# Reviewing mutations in a nanobody against a VOC domain-containing protein

Target, a VOC domain-containing protein: MKLNQVTVSVTDYGAAVDFYTRLGLRQIVDAPPRYARFETPSGETFSIHLADEVGSSTTVYFEVEDVDAFVAALDLPLAEAPADQDWLWREARLADPSGNIVCIYHAGDNRRFPPWRIGD

Starting nanobody (VHH): QVQLVESGGGLVQAGGSLRLSCAASGSSSRSYIMGWYRQAPGKQRELVAAIGSDGKTQYADSVKGRFTISRDNAKNTVYLQMNSLKPGDTAVYYCNLLVLFGGGNKQYWGQGTQVTVSS

The nanobody's CDR1 and CDR2 meet a target loop around Pro77, Leu78, Ala79 and Glu80. CDR3 covers the target's Ala95, Gly99 and Ile101, while framework Tyr37 and Leu47 meet target Pro97. Numbering is sequential along each chain, with no antibody scheme.

Every verdict on binding comes from a predicted interface, so structures and outcomes alike are computed, not measured. All mutations are in the nanobody, and each variant is made from and compared with the baseline, the best design so far.

## 1. S53F + K56L

S53F + K56L is predicted to diminish binding sharply. In CDR2, Ser53 hydrogen-bonds to the backbone of target Leu78 and Ala79, and Lys56 to that of target Val71, Ala72 and Leu74. Neither new side chain can donate a hydrogen bond, a plausible cause, although the variant cannot be placed reliably on the target.

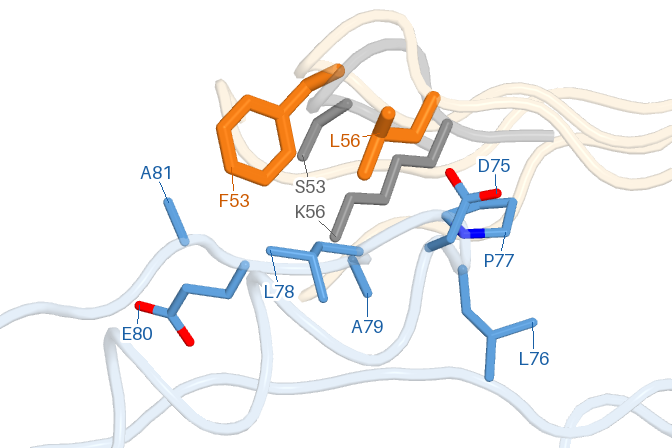
K56L and S53F beside target residues Asp75 to Ala81, with old side chains in gray, new ones in orange and the target's residues in blue. Only one of the repeated predictions is pictured each time, with dashes for its possible hydrogen bonds; some don't hold up in repeat predictions, and the text doesn't count them.

## 2. R30G + N105W

R30G + N105W ranks worse. Arg30 in CDR1 only grazes target Ala79, and Asn105 in CDR3 rests on target Ile101. Glycine may loosen CDR1, or tryptophan may crowd CDR3, but the modelled complex is too uncertain to tell.

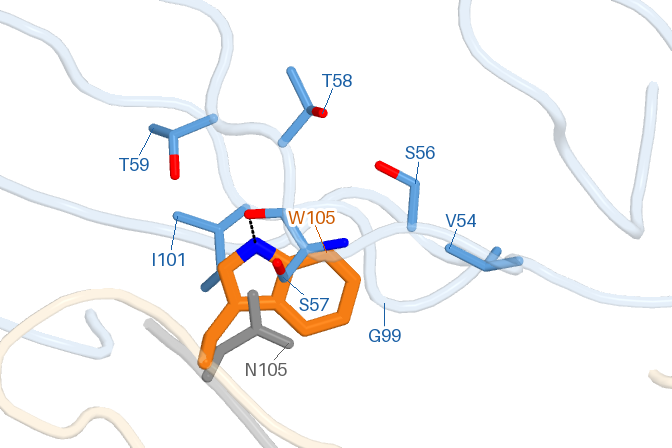
N105W with target Val54, Ser57, Thr59, Gly99 and Ile101.

## 3. K56I + Q107L

With K56I + Q107L, predicted affinity decreases steeply. Lys56 loses the amine that reaches the target backbone, and Gln107 in CDR3 loses the amide that can bond to the backbone of target Ser98. No dependable binding mode emerges, perhaps because aliphatic groups leave those polar atoms without partners.

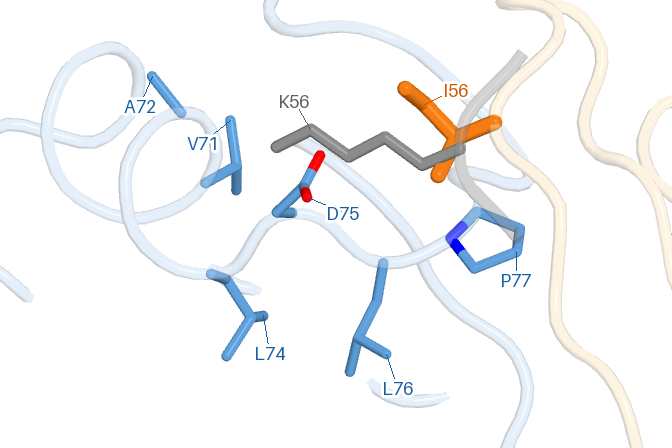
K56I with target Val71, Ala72 and Leu74 to Pro77.

## 4. S31N + L100M

S31N + L100M is much less likely to bind, by the model. Ser31 in CDR1 hydrogen-bonds to target Glu80, and Leu100 in CDR3 lies against target Ala79, Arg93 and Ile101. Both mutations keep the general chemistry while changing shape. With no trustworthy pose, the size of the drop is unexplained.

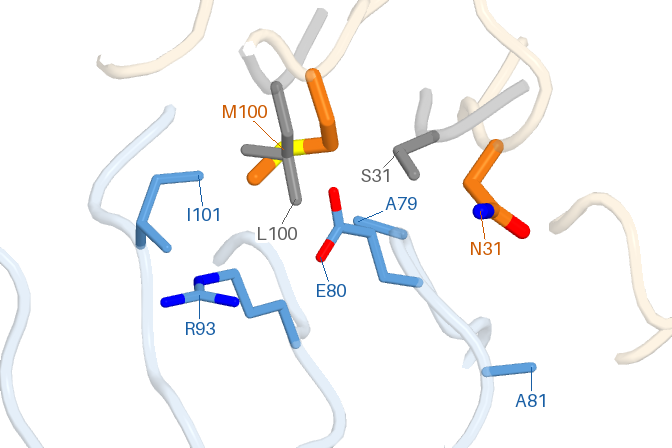
L100M and S31N near target Ala79, Glu80, Arg93 and Ile101.

## 5. D54N + Q107D

D54N + Q107D is predicted to be strongly deleterious. Asp54 in CDR2 contacts target Leu78 and bonds to its backbone, as Gln107 does to the backbone of target Ser98. The new contacts are unresolved. Both positions stay polar but change their donors and acceptors, suggesting that polarity alone is not enough at one or both.

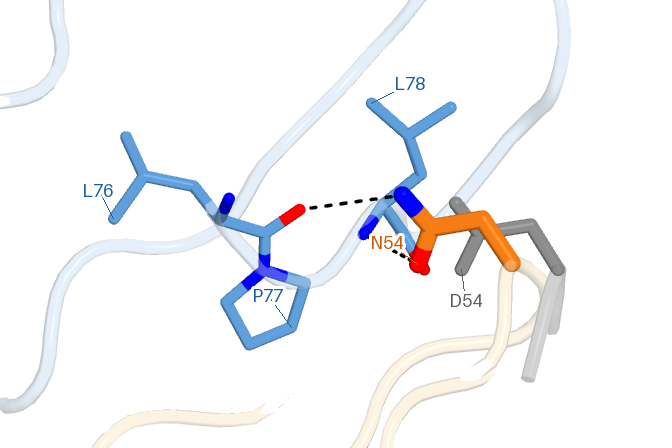
D54N next to target Leu76, Pro77 and Leu78.

## 6. R30K + G103Q

R30K + G103Q is predicted to boost binding. Lys30 brushes target Ala79 just as arginine does. Gly103 in CDR3 has no stable contact, whereas Gln103 hydrogen-bonds to target Tyr61 and Arg93 and lies against target Trp87. An amide both donates and accepts hydrogen bonds, which suits this patch and makes G103Q the likelier contributor, though it is not tested alone.

Elsewhere, Ile33 gains contact with target Leu94, and Lys56 trades its three backbone bonds for packing and a salt bridge with target Asp75. Both mutations enter the baseline.

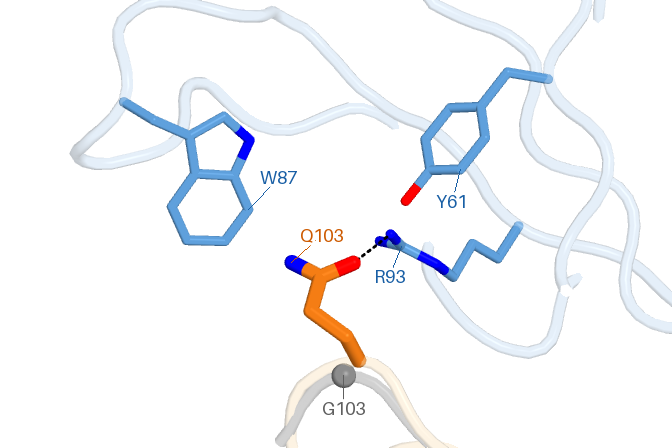
G103Q with target Tyr61, Trp87 and Arg93.

## 7. S53T + N105M

S53T + N105M ranks far worse. Threonine keeps a hydroxyl, but its extra methyl may disturb Ser53's close approach to the backbone of target Leu78 and Ala79. Methionine replaces a short amide beside target Ile101 with a longer nonpolar chain. The model offers no reliable arrangement that separates these effects.

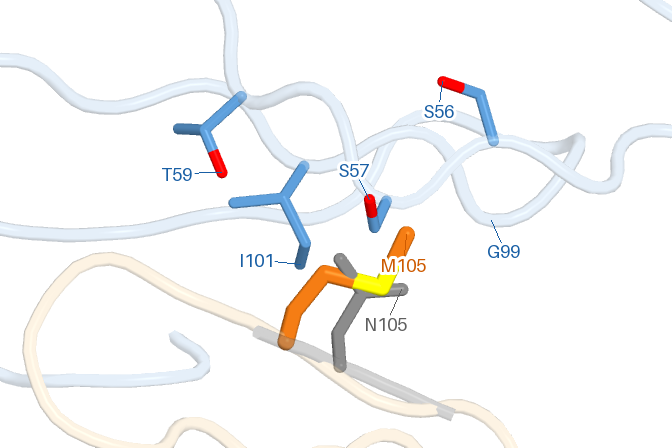
N105M near target Ser56, Ser57, Thr59, Gly99 and Ile101.

## 8. S31H + L98F

Predicted affinity decreases greatly with S31H + L98F. His31 still touches target Glu80 but lacks serine's hydrogen bond. In CDR3, Phe98 keeps leucine's contacts with target Gly99 and Ile101 and adds target Ala79 and Ala95. Meanwhile, Gln103 loses its bond to target Tyr61, and Leu100 leaves target Glu80. The extra packing appears not to repay the lost interactions.

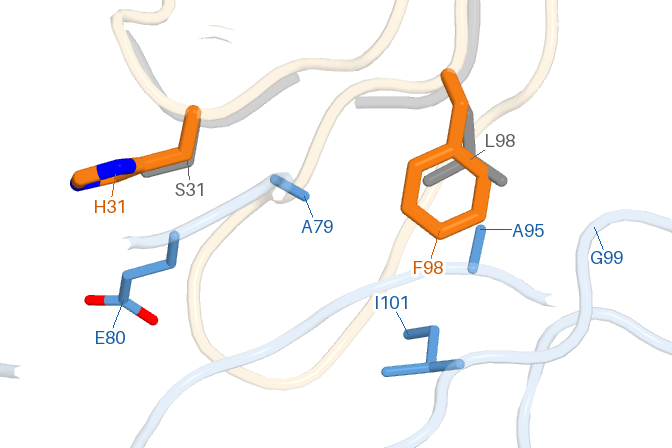
L98F and S31H with target Ala79, Glu80, Ala95, Gly99 and Ile101.

## 9. S31H + Y32P

By the model, S31H + Y32P is far less likely to bind, and its placement is uncertain. Histidine again displaces the serine that bonds to target Glu80. Tyr32 makes only light contact with target Leu78 and Ala79 in this baseline, but proline removes a backbone NH and may distort CDR1.

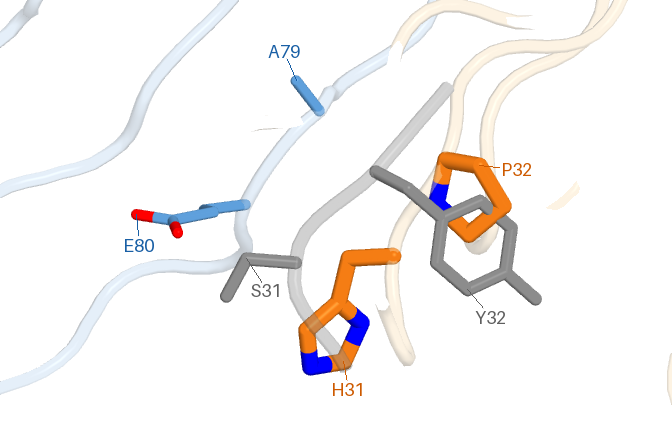
S31H and Y32P beside target Ala79 and Glu80.

## 10. K30L + K56M

K30L + K56M is predicted to be highly deleterious. Lys30 merely skims target Ala79, while Lys56 lies along target Asp75, Leu76 and Pro77. Methionine has similar reach but cannot form the salt bridge to Asp75. Lost charge is a reasonable suspect, though no credible pose confirms it.

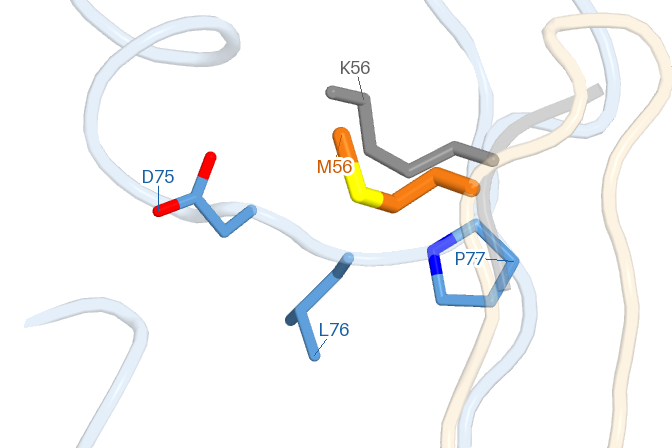
K56M alongside target Asp75, Leu76 and Pro77.

## 11. A50L + Q107V

A50L + Q107V ranks much worse. Ala50 in CDR2 sits lightly on target Pro77, where leucine may be too large. Valine's side chain cannot replace Gln107's bond to the backbone of target Ser98. Both explanations are tentative because the complex is poorly defined.

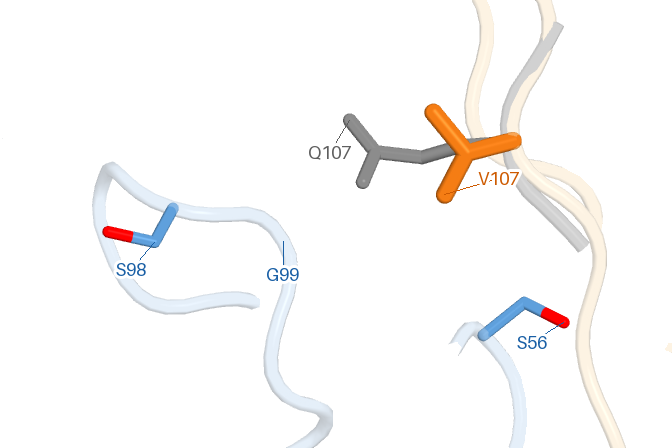
Q107V near target Ser56, Ser98 and Gly99.

## 12. I33L + S53F

I33L + S53F is predicted to diminish binding substantially. Ile33 in CDR1 packs against target Leu78, Ala79, Leu94 and Ala95, but leucine reaches only Pro77 and Ala79. Phe53 keeps the main-chain bond to target Leu78 and loses serine's other two bonds.

Lys56 also leaves target Asp75 for its earlier backbone partners, and Gln58 loses target Leu76. Isoleucine's branching and serine's hydroxyl may each help seat the nanobody on this loop.

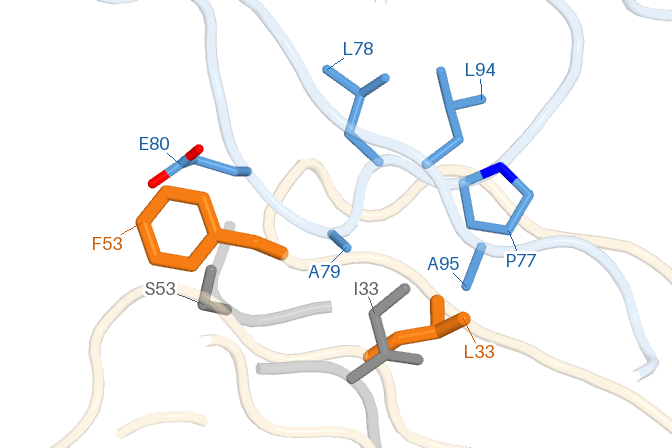
I33L and S53F with target Pro77 to Glu80, Leu94 and Ala95.

## 13. Y32V + D54L

For Y32V + D54L, predicted affinity decreases markedly, and no convincing pose is found. Valine removes the ring of Tyr32, a light contact for target Leu78 and Ala79. Leucine resembles Asp54 in shape but lacks its carboxylate. Together with D54N, this suggests that the acid matters beside the backbone of target Leu78, though neither variant isolates it.

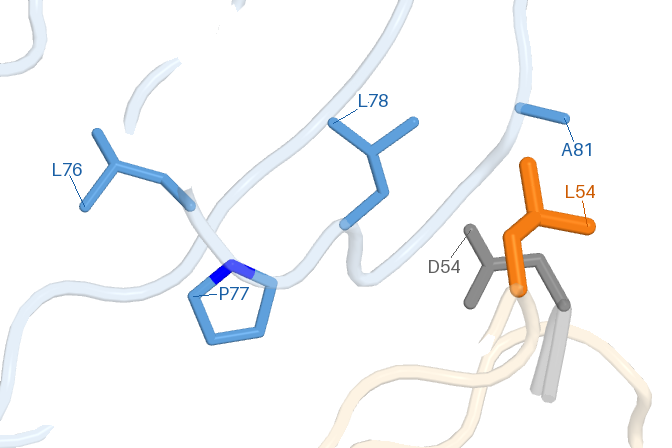
D54L with target Leu76, Pro77, Leu78 and Ala81.

## 14. I33Y + Q58D

I33Y + Q58D is less likely to bind, by the model. Tyr33 keeps target Ala79 and Ala95 and adds Pro77, but gives up Leu78 and Leu94. In CDR2, Asp58 retains target Pro77, loses Leu76 and forms a salt bridge with target Arg22. Leu98 also loses target Gly99. The new charge pair seems unable to offset the altered hydrophobic fit.

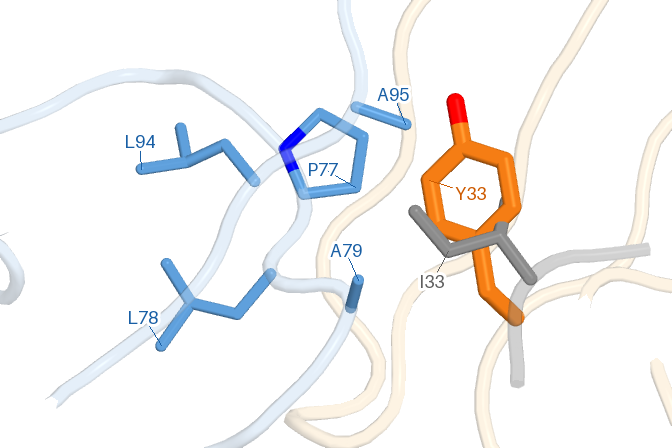
I33Y among target Pro77, Leu78, Ala79, Leu94 and Ala95.

## 15. S31R + Q58S

S31R + Q58S is predicted to be beneficial. Arg31 replaces serine's hydrogen bond to target Glu80 with a salt bridge, despite approaching the like-charged target Arg93. Ser58 keeps target Pro77 but drops Leu76, and Leu100 loses target Glu80.

Arginine has a length and full positive charge that asparagine and histidine lack, which could explain the contrast with those variants. Q58S may contribute too, and both mutations join the baseline.

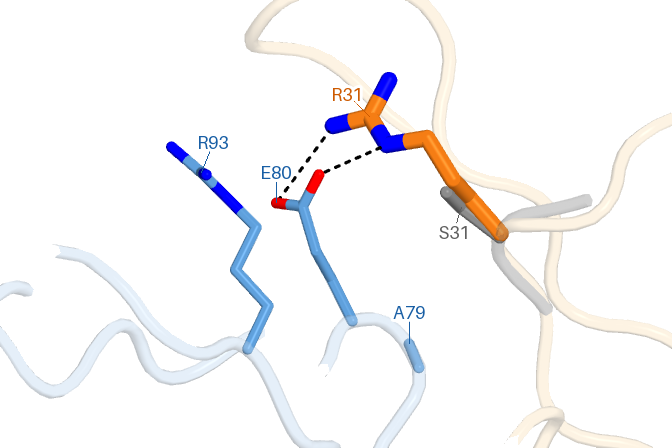
S31R with target Ala79, Glu80 and Arg93.

## 16. A50M + K56M

A50M + K56M ranks worse. Met50 extends alanine's faint contact with target Pro77 to Ala95, Asp96 and Pro97, without packing firmly. Met56 preserves lysine's packing on target Asp75, Leu76 and Pro77 but loses the salt bridge. This suggests that position 56 needs its charged tip as well as its length.

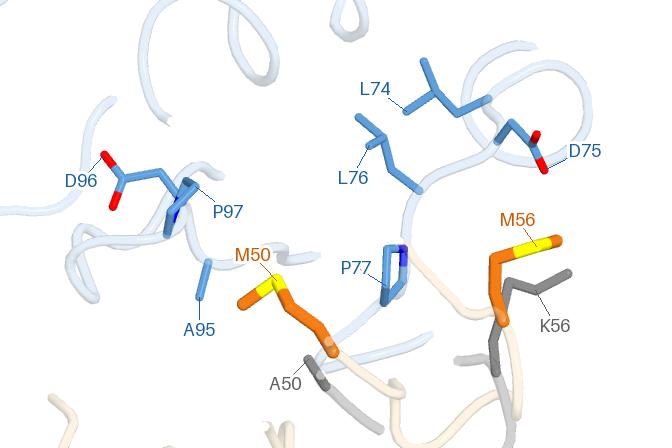
K56M and A50M with target Leu74 to Pro77 and Ala95 to Pro97.

## 17. G52I + K56V

G52I + K56V is predicted to diminish binding. Gly52 in CDR2 only grazes target Pro77 and Leu78, whereas Ile52 presses on Ala79. Val56 keeps none of lysine's stable contacts. Tyr32 loses a main-chain bond to target Ala79, and Ile33 loses target Leu78 and Leu94.

Arg45 and Gln103 gain backbone bonds to target Thr11 and Thr59, respectively, and Leu100 regains target Glu80. The pattern suggests a shifted nanobody with a poorer hold on the central loop.

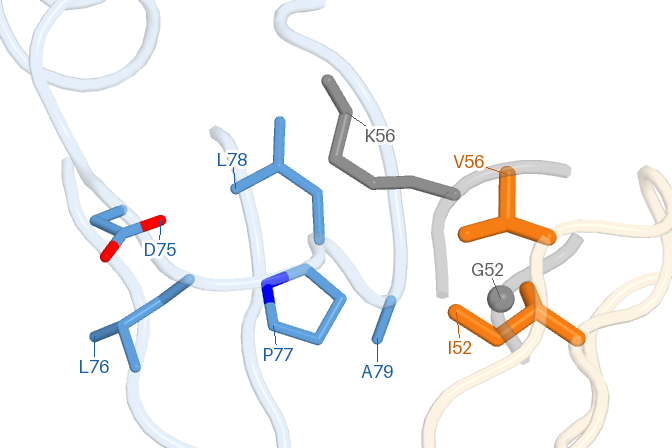
K56V and G52I along target residues Asp75 to Ala79.

## 18. S58T + N105D

With S58T + N105D, predicted affinity decreases. Thr58 still meets target Pro77 and Asp105 still meets target Ile101, although Lys56 loses its contact with Pro77. A charge beside nonpolar Ile101 may be costly, but these small contact changes do not clearly explain the result.

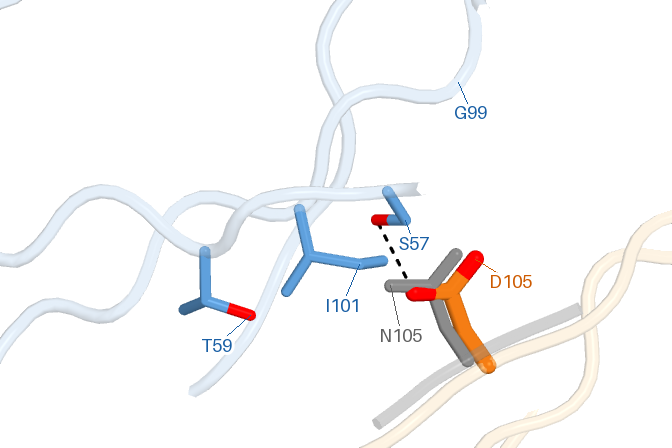
N105D near target Ser57, Thr59, Gly99 and Ile101.

## 19. I33V + L98D

I33V + L98D is predicted to be deleterious. Of isoleucine's four target partners, Val33 keeps only Ala79. Asp98 only brushes target Ala95, Gly99 and Ile101, where leucine packs against the last two. Gln103 gains a backbone bond to target Thr59 and Asn105 a bond to the backbone of target Gly99, apparently too little to replace the hydrophobic cover.

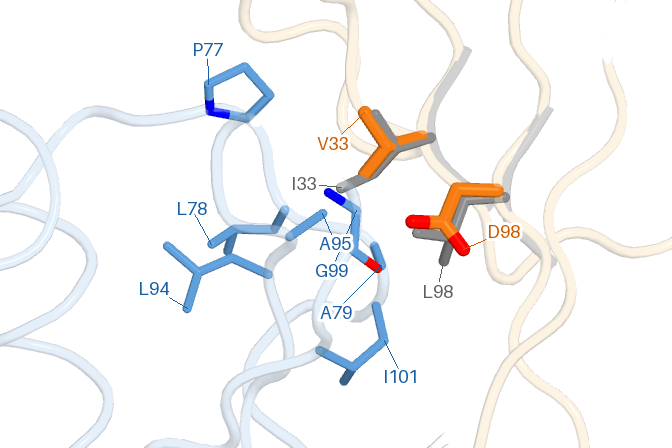
I33V and L98D with target Pro77 to Ala79, Leu94, Ala95, Gly99 and Ile101.

## The final design and the target's preferences

The best design is variant 15, carrying R30K + S31R + Q58S + G103Q. It ranks far better than the start in predicted binding, with moderate confidence in the modelled interface.

Final nanobody: QVQLVESGGGLVQAGGSLRLSCAASGSSSKRYIMGWYRQAPGKQRELVAAIGSDGKTSYADSVKGRFTISRDNAKNTVYLQMNSLKPGDTAVYYCNLLVLFGQGNKQYWGQGTQVTVSS

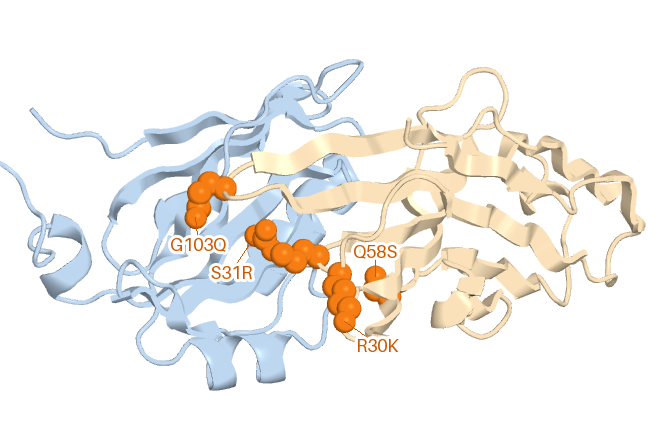
The whole final complex, with the target in pale blue, the nanobody in pale orange and side chains that differ from the start as orange spheres.

Because mutations come in pairs, preferences at single positions are inferences. The predictions favor a hydrophobic center of medium-sized branched side chains: Ile33 on target Leu78, Ala79, Leu94 and Ala95, with Leu98 and Leu100 around target Ile101. Variants that reshape these residues or add charge to them all rank worse.

Along the exposed target backbone, the predictions favor closely fitted polar groups: Ser53 and Asp54 at target Leu78 and Ala79, Gln107 at target Ser98, and the untested Tyr37 at target Pro97. At the edges, they favor long positive side chains, with Arg31 facing target Glu80 and Lys56 facing target Asp75. Gln103 supplies an amide for target Tyr61 and Arg93 beside Trp87. Lys30, Ser58 and Asn105 are also worth keeping, though their roles are less clear.

The predictions argue against added bulk at 50, 52 and 53, proline at 32, and nonpolar replacements at 54, 56 and 107. They also give no support to adding a contact at the expense of the existing fit on the target loop from Asp75 to Glu80.